A nanobody against a DUF6980 family protein from Nocardia cyriacigeorgica

The surface this nanobody covers is part helix and part loop. It presents alanines, a leucine, a methionine, a proline and two neighbouring tryptophans, with several acidic side chains and a lysine around them. Every structure and binding outcome here is a computational estimate, and none has been measured.

The target sequence is MSKLPHGCEDMSVAVTSEDFPIEYDKQFREYGLRILDGGSSILTISFCPFCGAPLPESKRDAWFDALDALGLEPGDPDIPDDMLTDAWWAGEESGPA

The starting nanobody sequence is QVQLQESGGGLVQAGGSLRLSCVASGRTLSRALTVWFRQAPGKERKFVAAILFDSTNYAESVKGRFTISRDNAKNTVHLQMNSLKPEDTAVYYCHSEFPSDNSDYWGKGTQVTVSS

Structure prediction before any mutation:
Amino acid sequence: MSKLPHGCEDMSVAVTSEDFPIEYDKQFREYGLRILDGGSSILTISFCPFCGAPLPESKRDAWFDALDALGLEPGDPDIPDDMLTDAWWAGEESGPA
Amino acid sequence: QVQLQESGGGLVQAGGSLRLSCVASGRTLSRALTVWFRQAPGKERKFVAAILFDSTNYAESVKGRFTISRDNAKNTVHLQMNSLKPEDTAVYYCHSEFPSDNSDYWGKGTQVTVSS
Repeated sequence: MSKLPHGCEDMSVAVTSEDFPIEYDKQFREYGLRILDGGSSILTISFCPFCGAPLPESKRDAWFDALDALGLEPGDPDIPDDMLTDAWWAGEESGPA
Repeated sequence: QVQLQESGGGLVQAGGSLRLSCVASGRTLSRALTVWFRQAPGKERKFVAAILFDSTNYAESVKGRFTISRDNAKNTVHLQMNSLKPEDTAVYYCHSEFPSDNSDYWGKGTQVTVSS
């Protein structure tokens, strides 16, 4: 399991529980509520409902900006594999010496 | 403190080649979206080429003549410009965007002048 960007244990349990309509989208670093309208719609949330802390900022805008720069459309098979996971935003550990 | 520094510009005759470099300090370019733009006098800044990981893209006007690449060991992105034309004359800018914290940086630009 990938590390979660928010360290609240109640949130961690909730996003792995099928009984809670709370999801974590690692590609965009978004927490959201599933809309129970028969579809797959998600309402992104900005604060943790368990501890009240602000959640990390979404990466969605940066992701689409990168696709535009690369001349790619959503769903394009040429999208880098790292952009389909959290690797494209979470992989920066240290710079050059 | 993050800085981008372009180099490699100059005066070259049409049909010639130049290799531009964008060296980053303070952060690694290995996971950054790095884009070359160019701006001719009195014109809007225009996209030239982009690189993210192993994926690249080019403006139609430079496709086949320019190649963008990244040297992670030197923390440098290059723009190899071949078969240069007078319409390639511009100040070339390097721009890098860092997804980890949504920051972005511009270099100060390097002048490329292609004489006929």

Numbering runs sequentially along each chain, without an antibody scheme. At the outset, the binder's CDR1 reaches the target's Ala66, Ala69, Asp82 and Glu92, CDR2 lies across Leu70, Pro80, Met83 and Trp88, and CDR3 meets Lys59, Trp88 and Trp89. Each variant is built on the working design, the best so far, and compared with it. Replacements always refer to the binder.

We begin with p.Phe53Leu in CDR2, where the phenylalanine rests against the target's Pro80, Asp82 and Trp88. The variant is predicted to bind worse, and Phe53 stays. No reliable pose emerges, so we cannot inspect new contacts, but leucine may lack the broad, flat face that suits proline and tryptophan rings.

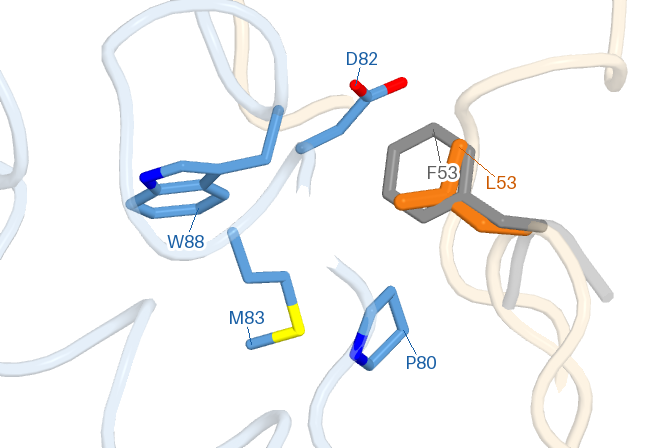
The p.Phe53Leu replacement beside target Pro80, Asp82, Met83 and Trp88, with the old side chain gray, the new one orange and target residues blue. In every panel, a dashed line is a polar contact in that particular model; only those that persist from model to model count as bonds in the text.

In CDR3, p.Phe98Leu changes a residue that only grazes the target's Glu92. Predicted affinity is lower, and the binder's placement becomes uncertain. So faint a contact does not explain the loss; perhaps the ring supports the loop itself.

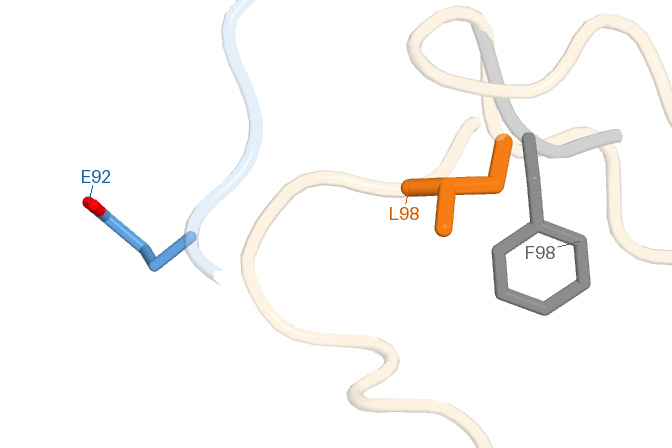
The p.Phe98Leu replacement near target Glu92.

Next, p.Leu52Trp enlarges a CDR2 residue that sits against the target's Leu70 and Met83. The modelled interface deteriorates sharply, leaving no dependable pose. Tryptophan is hydrophobic too, but its rigid double ring is probably too big for the space leucine fills.

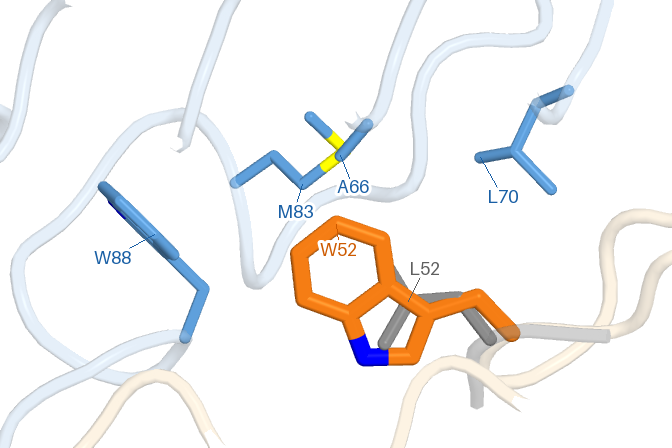
The p.Leu52Trp replacement among target Ala66, Leu70, Met83 and Trp88.

Now take p.Phe53Lys + p.Pro99Tyr. Phe53 lies on the target's Pro80, Asp82 and Trp88, while Pro99 in CDR3 touches Trp88 and Trp89 and hydrogen-bonds to Lys59 through its backbone. The pair scores below the working design, without a trustworthy pose. Putting a charge on a largely nonpolar patch could be costly, but we cannot separate that from the tyrosine's effect.

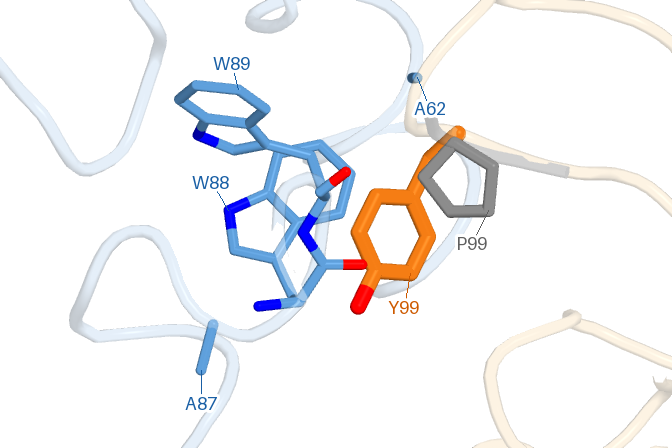
The p.Pro99Tyr replacement, laid onto the earlier design's pose, with target Ala62, Ala87, Trp88 and Trp89.

With p.Leu33Trp + p.Phe53Trp, we change the CDR1 leucine lying on the target's Ala66 and Ala69, along with that same phenylalanine on Pro80, Asp82 and Trp88. This variant is predicted to bind much worse, and the model cannot place it with confidence. Alanines let a partner come close to a helix, so crowding is plausible, though either tryptophan could be responsible.

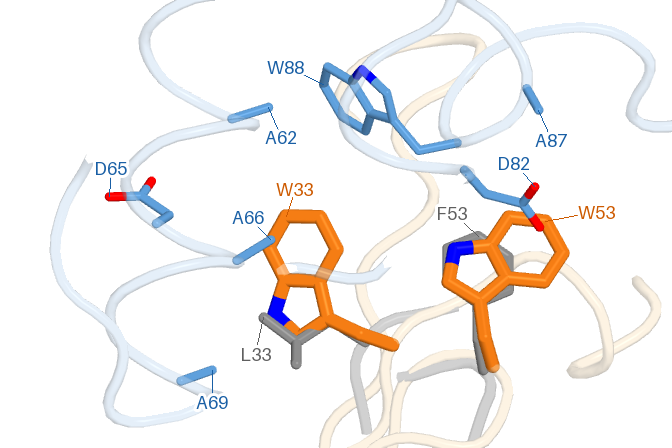
The p.Leu33Trp + p.Phe53Trp replacements with target Ala62, Asp65, Ala66, Ala69, Asp82, Ala87 and Trp88.

Consider p.Leu33His + p.Ser100Arg. Leu33 covers those two target alanines, and Ser100 in CDR3 hydrogen-bonds to the target's Glu92 and, by its backbone, to Lys59. Predicted affinity is far lower, with no convincing pose. Histidine may be too polar for the alanines, or arginine too long and too close to the positive Lys59; the pair does not tell us which.

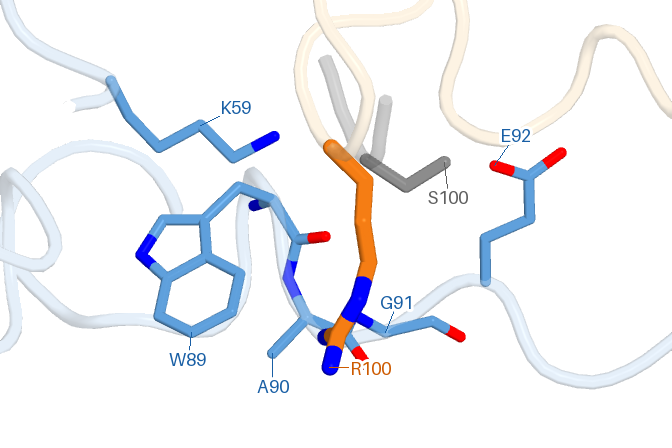
The p.Ser100Arg replacement, laid onto the earlier design's pose, with target Lys59, Trp89, Ala90, Gly91 and Glu92.

Back in CDR2, p.Ser55Tyr replaces a serine that touches the target's Leu70 and Pro80. The replacement is predicted to be deleterious. The pose is unresolved, but a reasonable guess is that the ring needs more room than this spot offers.

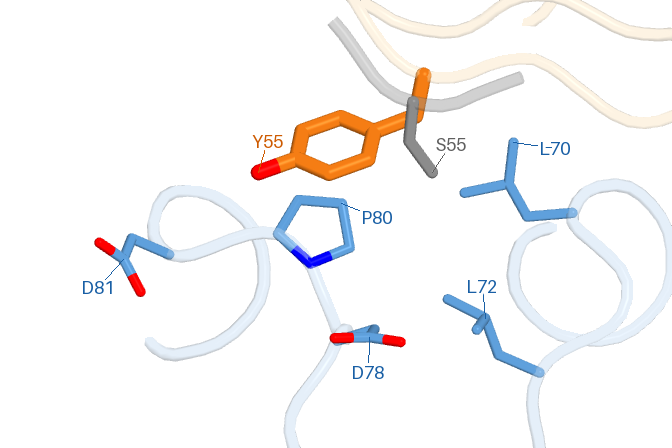
The p.Ser55Tyr replacement near target Leu70, Leu72, Asp78, Pro80 and Asp81.

Nearby, p.Ala50Asn alters the CDR2 alanine facing the target's Ala69. It scores far below the working design and yields no credible arrangement of the two chains. Asparagine probably pushes a larger, polar group into a close nonpolar contact that offers it no hydrogen-bond partner.

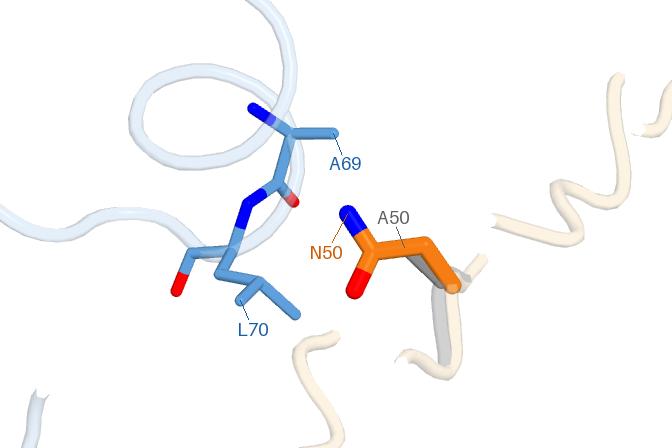
The p.Ala50Asn replacement, laid onto the earlier design's pose, with target Ala69 and Leu70.

We turn to p.Asn57Arg + p.Phe98Gly. Asn57 in CDR2 hydrogen-bonds to the backbone of the target's Ala69 and leans on Leu70, whereas Phe98 just brushes Glu92. The modelled interface deteriorates greatly, and no pose can be trusted. Arginine might forfeit a short-range hydrogen bond, and glycine might loosen CDR3, but their shares are unknown.

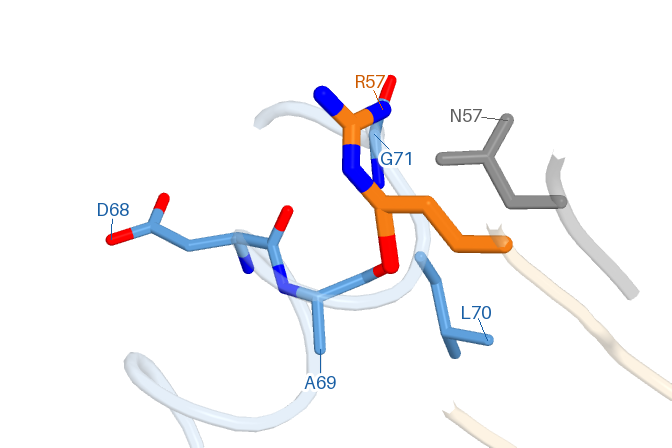
The p.Asn57Arg replacement beside target Asp68, Ala69, Leu70 and Gly71.

The replacement p.Leu52Gly removes the side chain that meets the target's Leu70 and Met83. Predicted affinity is much lower, again without a settled pose. Glycine presumably leaves a hole, and together with the tryptophan result this suggests that the site needs a hydrophobic group of about leucine's size.

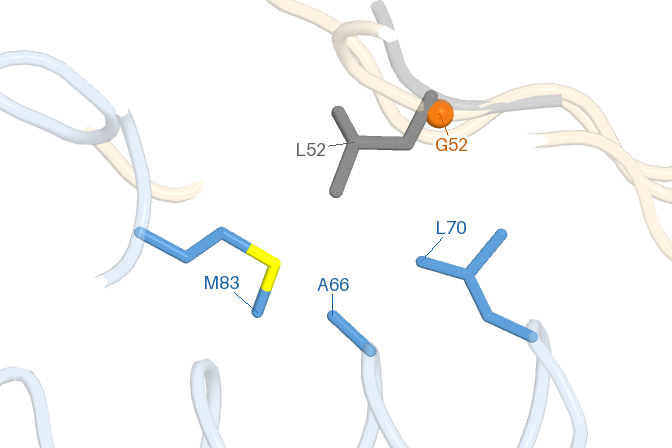
The p.Leu52Gly replacement, laid onto the earlier design's pose, with target Ala66, Leu70 and Met83.

In p.Thr28Ile + p.Ser100Pro, the CDR1 threonine scarcely reaches the target's Glu92, while the serine hydrogen-bonds to both Glu92 and Lys59. The combination is predicted to bind worse, and its placement is doubtful. Proline has no hydroxyl and restricts the backbone, which could disturb those bonds, although the isoleucine may also contribute.

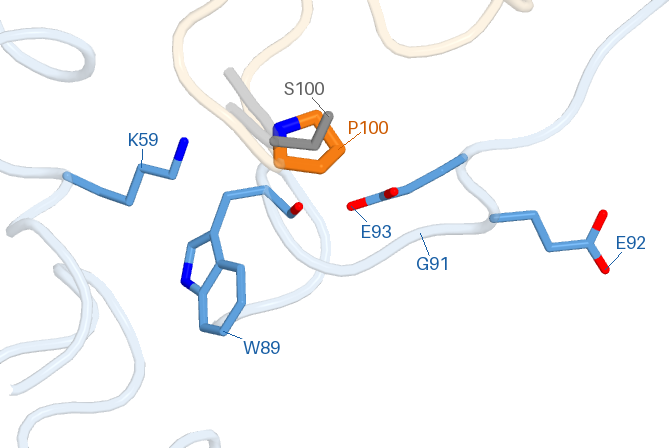
The p.Ser100Pro replacement with target Lys59, Trp89, Gly91, Glu92 and Glu93.

Still working from the starting sequence, we come to p.Ser55Ala, at the serine against the target's Leu70 and Pro80. The modelled interface improves, and this becomes the working design. Ala55 keeps both contacts; elsewhere, the binder's Phe53 gains Met83 and its Ala50 loses Ala69. Shedding a hydroxyl likely suits these nonpolar neighbours, without the bulk that tyrosine brought.

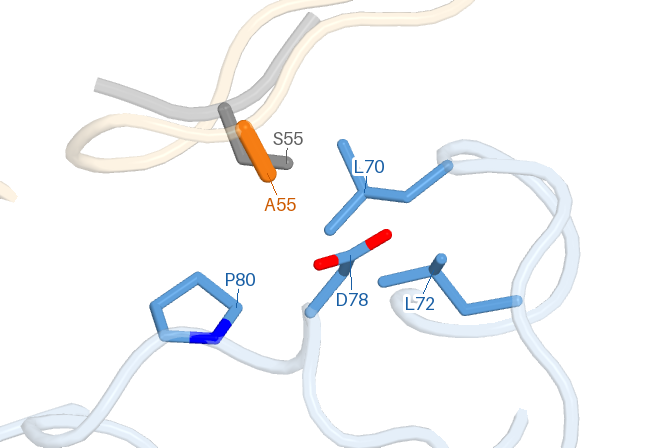
The p.Ser55Ala replacement with target Leu70, Leu72, Asp78 and Pro80.

On that background, p.Phe53Met replaces a ring now touching the target's Pro80, Asp82, Met83 and Trp88. The variant scores below the working design. Methionine holds on to Asp82 and Trp88 but loses Pro80 and Met83. A salt bridge from the binder's Arg31 to Asp82 and renewed contact between its Ala50 and Ala69 apparently do not compensate. As with leucine, a nonaromatic side chain seems to cover this patch less well.

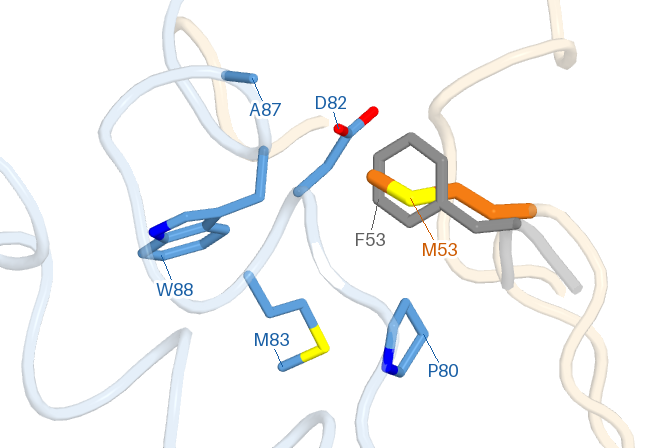
The p.Phe53Met replacement with target Pro80, Asp82, Met83, Ala87 and Trp88.

Next comes p.Gly26Leu + p.Pro99Leu. Gly26 in CDR1 has no lasting contact with the target, while Pro99 lies against Trp88 and Trp89 and makes its backbone bond to Lys59. Predicted affinity is higher, so both replacements enter the working design. Leu26 also lacks a steady contact, and Leu99 keeps Lys59 and Trp88 but loses Trp89. These contacts do not explain the gain. Position 99 is the likelier source because it faces the target, but neither change is tested alone.

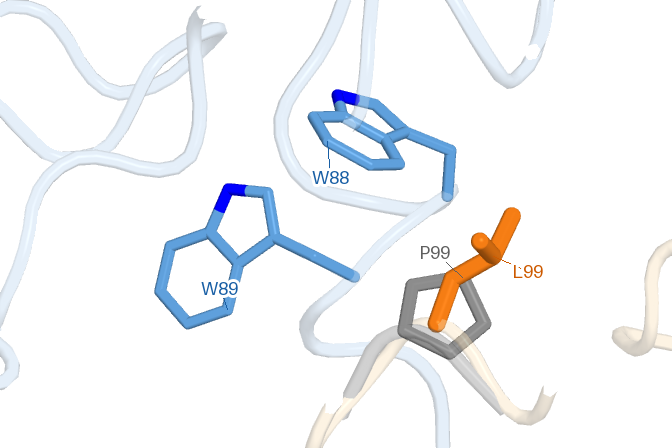
The p.Pro99Leu replacement beside target Trp88 and Trp89.

With p.Ala55Lys, we revisit the alanine on the target's Leu70 and Pro80. This replacement is predicted to be deleterious, so Ala55 remains. Lysine keeps both contacts and reaches Asp78, though without a salt bridge. The binder's Arg31 pairs with Asp82 and its Ala50 touches Ala69, but Leu52 and Phe53 both lose Met83. The long side chain may shift CDR2 off its hydrophobic seat, consistent with a preference for something small here.

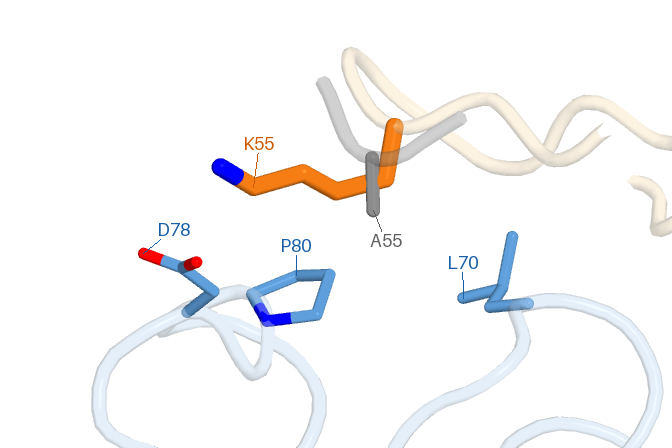
The p.Ala55Lys replacement with target Leu70, Asp78 and Pro80.

In CDR3, p.Leu99Phe changes the leucine that touches the target's Trp88 and bonds through its backbone to Lys59. The variant is predicted to bind better and is carried forward. Phe99 preserves both interactions, recovers Trp89 and adds Ala62 and Ala66. Its ring probably fills the space between the helix and the tryptophans more completely. The earlier tyrosine here came with p.Phe53Lys, so that result is no verdict on aromatic rings at position 99.

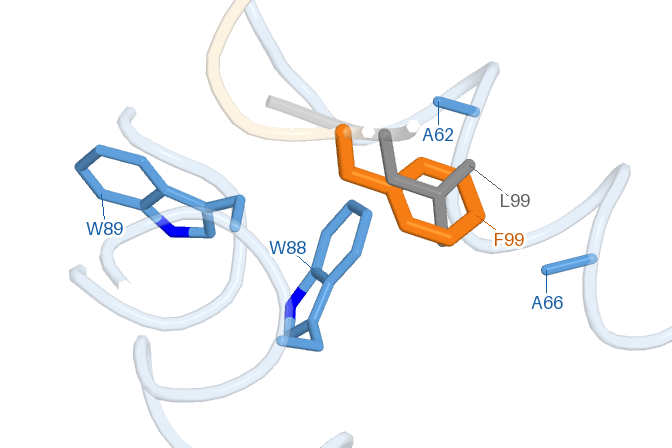
The p.Leu99Phe replacement among target Ala62, Ala66, Trp88 and Trp89.

The best design overall therefore carries p.Gly26Leu + p.Ser55Ala + p.Pro99Phe. It is predicted to bind far better than the starting nanobody, though confidence in its modelled interface is only moderate.

Its sequence is QVQLQESGGGLVQAGGSLRLSCVASLRTLSRALTVWFRQAPGKERKFVAAILFDATNYAESVKGRFTISRDNAKNTVHLQMNSLKPEDTAVYYCHSEFFSDNSDYWGKGTQVTVSS

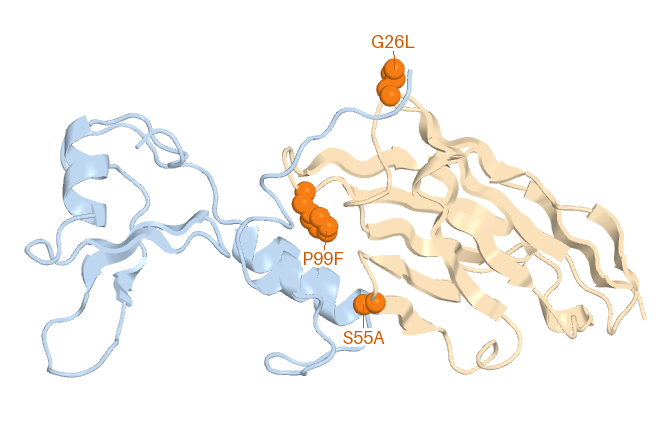
The whole final complex, with the target pale blue, the binder pale orange and side chains that differ from the start as orange spheres.

So what does this target want? The predictions favor a closely fitted hydrophobic core. That means a phenylalanine at binder position 53 over the target's Pro80, Met83 and Trp88, and another at 99 spanning Ala62, Ala66, Trp88 and Trp89. They favor leucine at 52 against Leu70 and Met83, and small, nonpolar alanines at 50 and 55. Leu33 remains on the target's Ala66 and Ala69, although it is only ever changed in pairs, and Leu26 has no demonstrated role of its own.

Around that core, the favored model has hydrogen bonds from the binder's Arg31 and Asn57 to the backbones of the target's Ala87 and Ala69, respectively. The target's Lys59 is held by the binder's Asn102 and the backbones of Phe99 and Ser100, and Ser100 also bonds to Glu93.

The predictions argue against a much larger or smaller residue at 52, a polar amide at 50, bulk at 55, and giving up the ring at 53 or even at the barely contacting 98. And although this surface is acidic, no variant that adds a lysine or arginine is predicted to bind better; the modelled preference is for nonpolar side chains sized to their sites.